A protein surface that mixes aromatic rings with acids and amides poses a double problem: a binder must cover the greasy patches without stranding polar groups away from water. The target here, a choline kinase N-terminal domain-containing protein from fabids, offered such a mixture across its helices and loops, and the binder was a 118-residue nanobody. All structures and binding effects described here were computed, and however plausible, none was measured.

Target sequence: MSRDYEYASYNPVAYDLANHFCEMVANYHSETPHVLDYSNYPGLEERQRFVRIYLSSAGYQPSDADVDELVDKSEKYTLANHLFWGLWGIISGYVNKIDFDYVEYARQRFQQYWLRKPALLGDKAKMAL

Starting nanobody: QVQLVESGGGLVRPGGSLRLSCAASGSISSFQVLGWYRQAPGKQRELVARIFSNRYTAYADSVKGRFTISRDNAKNAVYLQMNSLKPEDTAVYYCNAVKASLGIREYWGQGTQVTVSS

Residues are numbered sequentially along each chain, not by an antibody scheme. Mutations always refer to the nanobody.

The first trial, S30T/F31I/A100F, was predicted to be harmful. It altered two CDR1 side chains and put a large ring into CDR3. Neither the starting nanobody nor this variant could be placed reliably on the target, so no contacts explained the difference, and the starting sequence was kept.

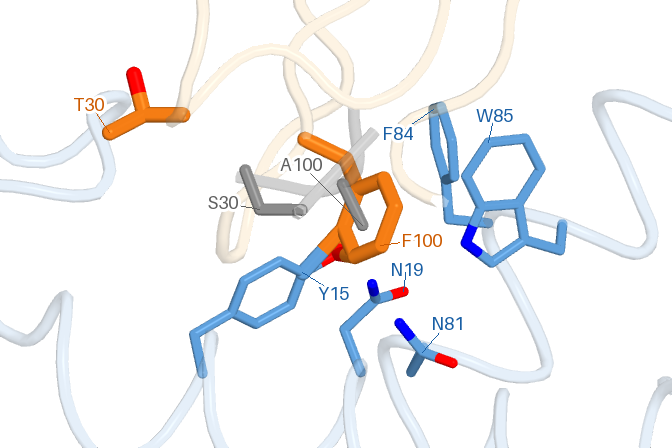
A100F and S30T near target Tyr15, Phe84 and Trp85, with old side chains in gray, new ones in orange and target residues in blue. Only one of the repeated predictions is pictured each time, with dashes for its possible hydrogen bonds; the text counts only contacts that most of the models share.

With R50E in CDR2, the nanobody was far more likely to bind, by the model. A well-defined complex appeared, in which the new Glu50 lay against target Ile98 and hydrogen-bonded to target Tyr102. A carboxylate readily accepts a hydrogen bond from a phenolic hydroxyl, whereas the longer, cationic arginine probably suited this spot poorly. This became the best design so far.

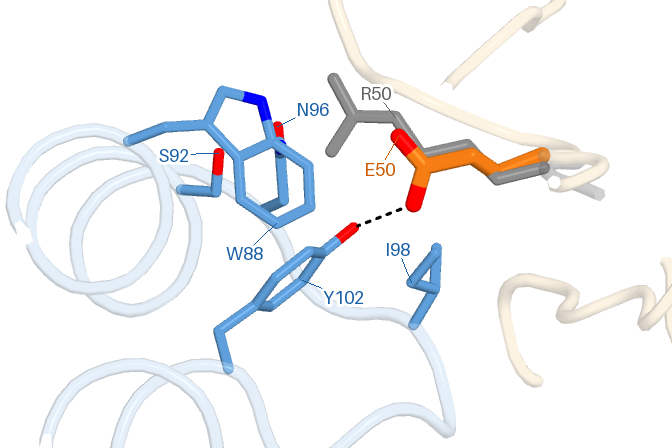
R50E with target Trp88, Asn96, Ile98 and Tyr102.

Q32N/E50R/A58I was predicted to be very harmful. Binder Gln32 had hydrogen-bonded to target Asn19 and rested on Glu23 and Trp85, while binder Ala58 had sat against target Ile98 and Asp99. The variant had no dependable placement. Restoring Arg50 was the obvious suspect, although the shorter amide at 32 and the bulk at 58 may have contributed.

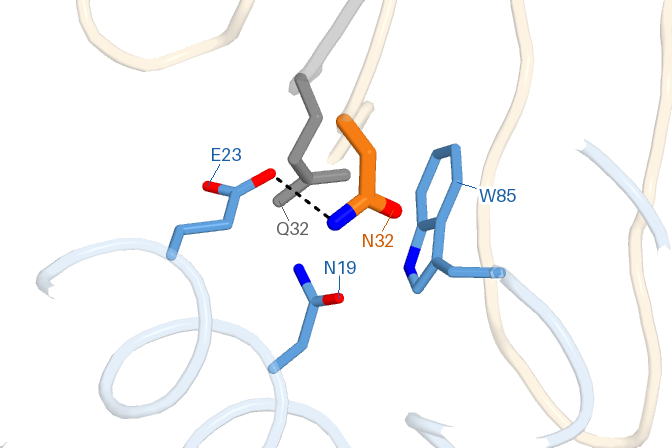
Q32N with target Asn19, Glu23 and Trp85.

S53G/V98L/A100L left the nanobody less likely to bind, by the model. Glycine gave up the hydrogen bond from binder Ser53 to target Glu23. In CDR3, Leu98 kept target Trp85 but traded Phe84 for Trp88, and Leu100 kept target Tyr15 and Phe84 but exchanged Asn19 and Trp85 for Asn81. Binder Ile104 also replaced Arg105 against Phe84. The larger side chains seemed to rearrange the packing without improving it, though the lost hydrogen bond could equally have been responsible.

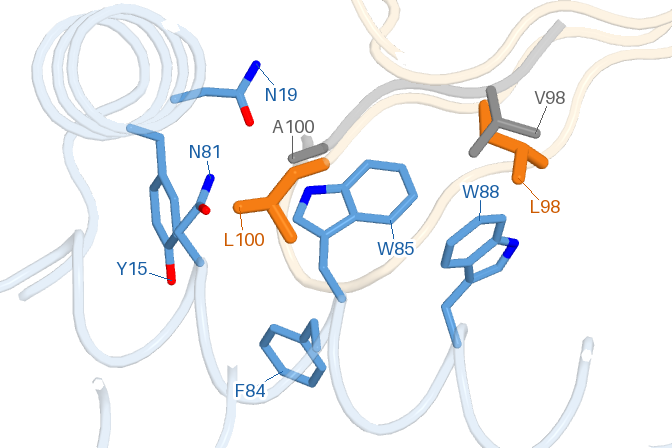
A100L and V98L with target Tyr15, Asn81, Phe84, Trp85 and Trp88.

The prediction for Y56V/V98R/R105L was that it would be very harmful, and no reliable complex emerged. Previously, binder Tyr56 had covered target Tyr28 and Pro33, binder Val98 had met Phe84 and Trp85, and binder Arg105 had leaned on Phe84. Losing a ring and pushing a charge into a hydrophobic contact were both plausible costs, but the trial could not separate them.

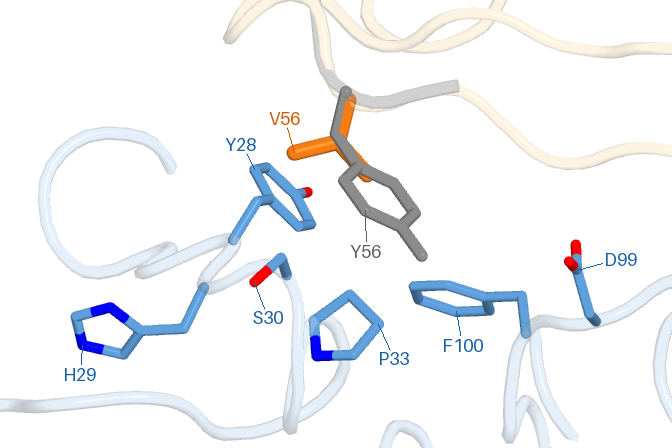
Y56V, laid onto the earlier design's pose, near target Tyr28, Pro33 and Phe100.

On its own, S53R was predicted to be harmless, with no real gain. Arginine replaced the serine's hydrogen bond to target Glu23 with a salt bridge and some packing. Ion pairs pay heavily for shedding water, which may be why the exchange came out even. The best design so far still carried R50E alone.

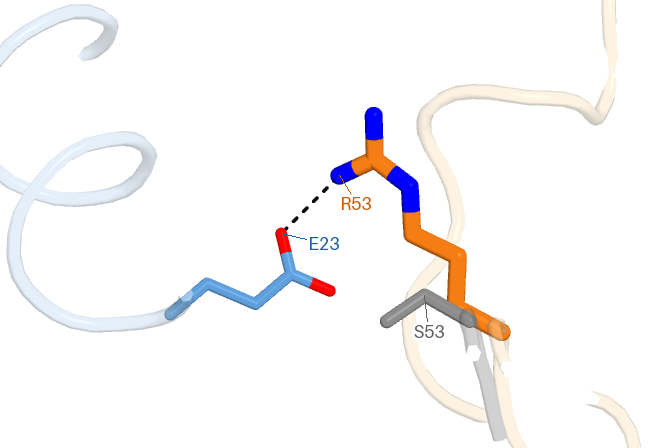
S53R with target Glu23.

S53R/Y56F/I104T was predicted to be helpful, and all three mutations were carried forward. Binder Arg53 again paired with target Glu23. Phe56, lacking the hydroxyl, stayed on target Pro33 but left Tyr28, and binder position 104 made no lasting contact as either isoleucine or threonine. Since S53R alone had been neutral, the gain presumably came from the other mutations or the combination, and the contacts did not say how.

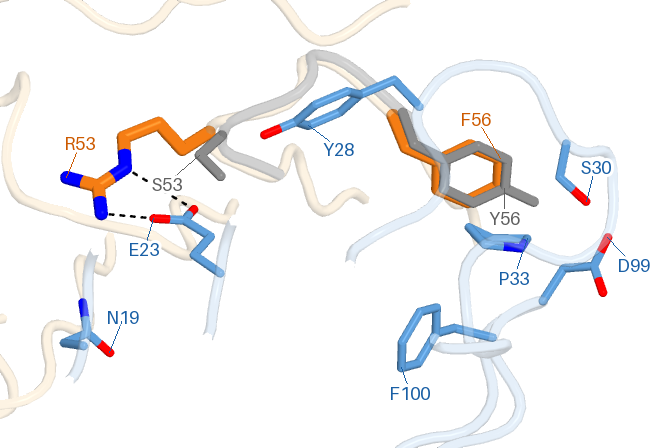
Y56F and S53R with target Glu23, Tyr28, Pro33 and Phe100.

Next came N54E/Y59D/A100Q, which made binding much less likely, by the model. Binder Asn54 had touched target Tyr28, the backbone of binder Tyr59 had hydrogen-bonded to that of target Asp99, and binder Ala100 had nestled among target Tyr15, Asn19, Phe84 and Trp85. The variant could not be placed with confidence. New acids near an acidic target loop, or a longer polar side chain among the rings, might have been to blame.

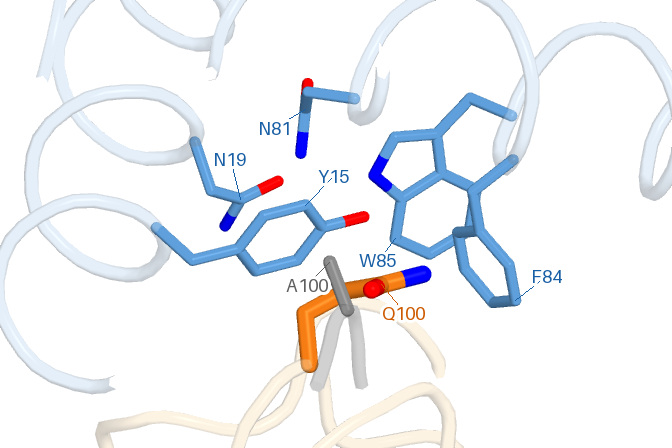
A100Q, laid onto the earlier design's pose, among target Tyr15, Asn19, Phe84 and Trp85.

The single mutation R53M was predicted to be harmful. Methionine lay against target Glu23 and reached Trp85, but could not form the salt bridge. Binder Gln32 switched its hydrogen bond from target Asn19 to Glu23, while binder Phe52 and Phe56 picked up target Tyr105 and Asn27, respectively. The extra packing apparently did not compensate, suggesting that Glu23 needed a polar partner at 53, as both serine and arginine had been.

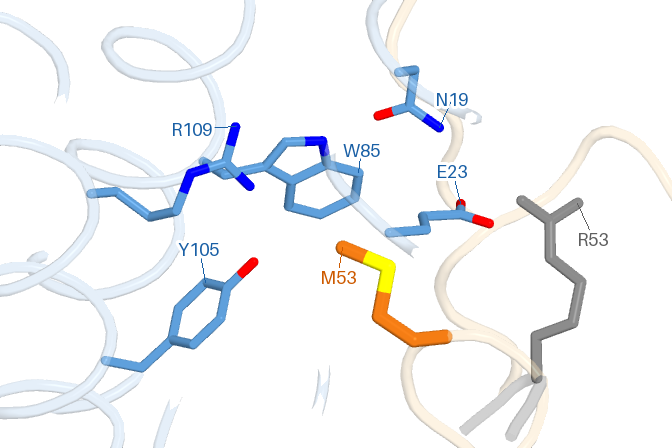
R53M with target Asn19, Glu23, Trp85 and Tyr105.

For F52K/R53I/Y59H, the predicted effect was very harmful, and the complex was no longer well defined. Binder Phe52 had rested against target Trp88 and Phe100, an aromatic setting that lysine would probably fill badly. Isoleucine at 53 removed the partner for target Glu23, and histidine replaced the tyrosine whose backbone had bonded to target Asp99. No single mutation could be assigned the loss.

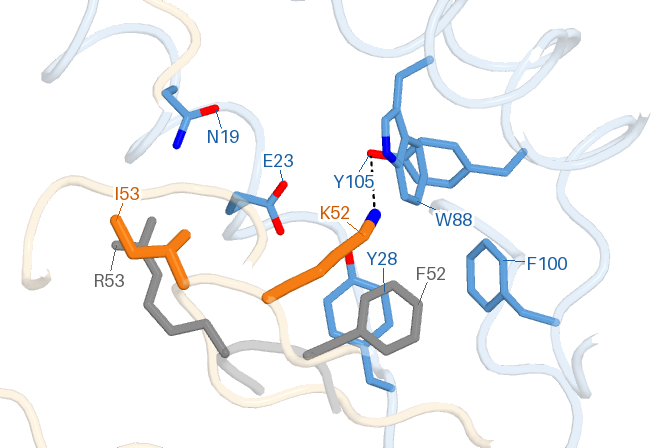
F52K and R53I with target Glu23, Trp88 and Phe100.

By the model, S30Q/K99R/R105T made the nanobody more likely to bind, and it became the best design so far. The contacts offered no explanation. Binder position 30 still had no stable contact, Arg99 only grazed target Phe84 and Trp85 as lysine had, and Thr105 met Phe84 as arginine had. An effect on the nanobody's own loops was possible.

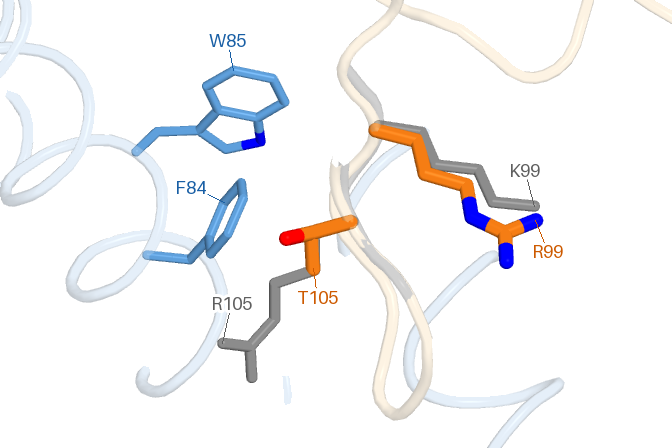
K99R and R105T with target Phe84 and Trp85.

A58G was predicted to be harmless but no improvement, and was not kept. The alanine had touched target Ile98 and Asp99, whereas glycine merely brushed Ile98. That methyl group seemed to contribute little.

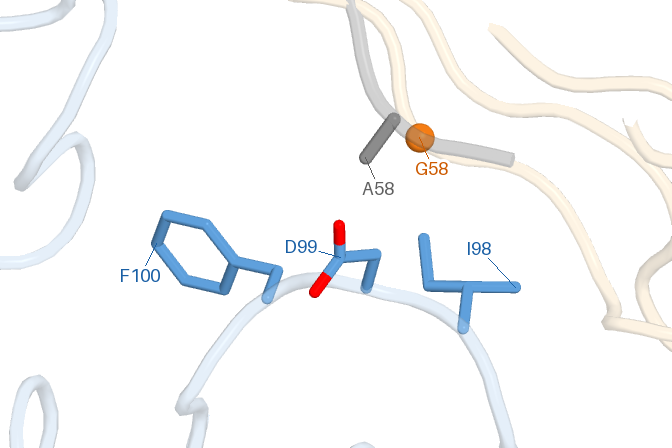
A58G with target Ile98, Asp99 and Phe100.

With L102W, binding was about as likely as before, by the model. Binder Leu102 had contacted only target Tyr15, and the indole spread over Asn11, Pro12 and Tyr77 as well. The broader footprint brought no predicted benefit, perhaps because it lay at the rim of the site, so leucine stayed.

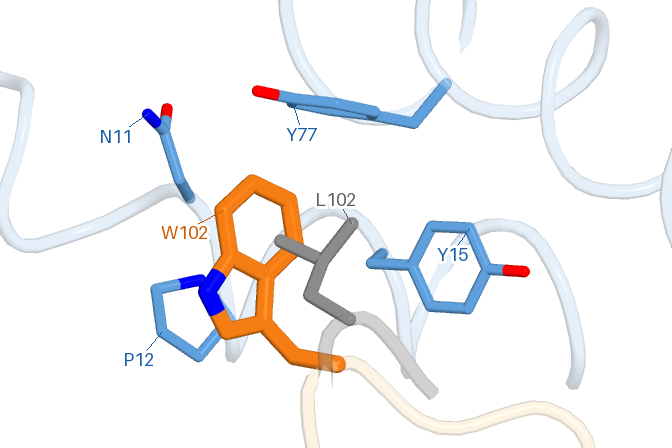
L102W with target Asn11, Pro12, Tyr15 and Tyr77.

R99Y/S101D/L102M proved very harmful in the prediction, although the contacts changed little. Binder Tyr99 skimmed target Asp16 and Phe84 instead of Phe84 and Trp85, position 101 moved its faint contact from target Tyr15 to Tyr10, and Met102 stayed on Tyr15. Removing a positive charge and adding a negative one near target Asp16 may have mattered, but the contacts alone did not account for so large a drop.

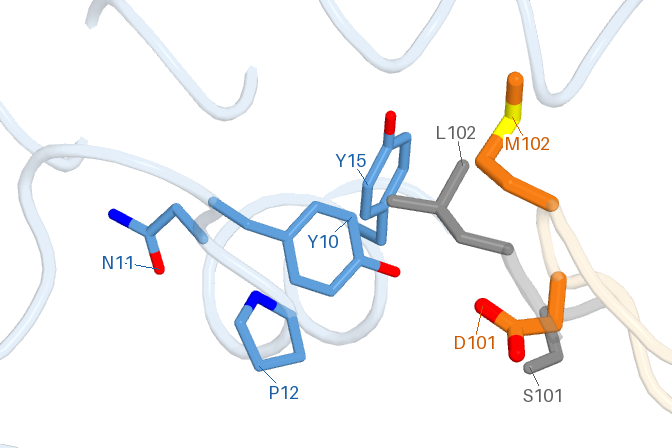
L102M and S101D with target Tyr10, Asn11, Pro12 and Tyr15.

The Q32H/R53L/A58L variant was far less likely to bind, by the model. Binder His32 preserved the glutamine's contacts, including the hydrogen bond to target Asn19, but Leu53 touched target Glu23 without a salt bridge. Leu58 met target Ile98 and Phe100 instead of Ile98 and Asp99. Binder Phe52 gained target Tyr105, yet binder Glu50 lost its packing on Ile98 and Tyr102, and the backbone bond from binder Tyr59 to target Asp99 disappeared. The bulk at 58 may have levered this edge apart, though it was never tested alone.

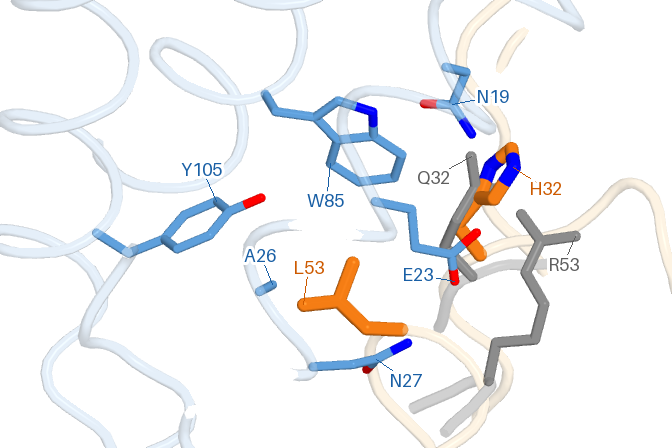
Q32H and R53L with target Asn19, Glu23 and Trp85.

The best design overall carried S30Q/R50E/S53R/Y56F/K99R/I104T/R105T. It had a confidently modelled interface and was predicted to be far more likely to bind than the starting nanobody.

Final nanobody: QVQLVESGGGLVRPGGSLRLSCAASGSISQFQVLGWYRQAPGKQRELVAEIFRNRFTAYADSVKGRFTISRDNAKNAVYLQMNSLKPEDTAVYYCNAVRASLGTTEYWGQGTQVTVSS

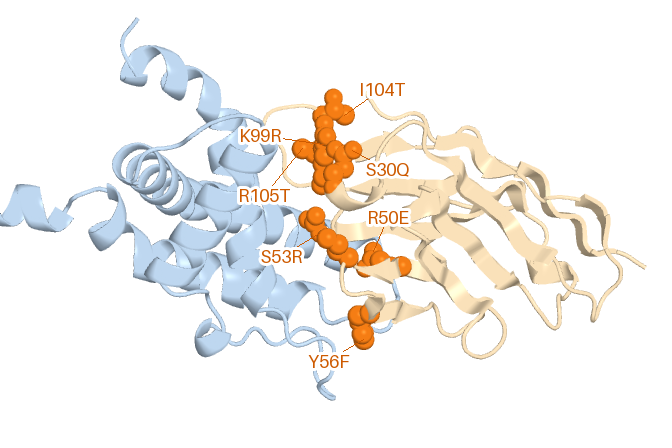
The final complex, with the target in pale blue, the nanobody in pale orange and side chains that differ from the start as orange spheres.

For this target, the predictions favored above all a glutamate at binder position 50, bonded to target Tyr102 and lying against Ile98. They also favored a polar donor at 53, serine or arginine, for target Glu23. Support for the rest came from the modelled contacts and from mutations made in groups. Binder Phe52 and Phe56 offered rings to target Trp88, Phe100 and Pro33, and binder Gln32 bonded to target Asn19. The compact binder residues Val33, Val98 and Ala100 fitted the aromatic face formed by target Tyr15, Phe84, Trp85 and Trp88. Target Asp99 was held by the backbone of binder Tyr59 and a salt bridge from framework Lys64, beside a small residue at 58.

The predictions argued against arginine at binder position 50 and a hydrophobic residue at 53. More tentatively, they argued against bulk at 58, 98 or 100, charges at 52 or 98, and further acids in CDR2 or CDR3. Matching the target's polar groups while keeping the packing snug appeared to matter more than covering extra surface.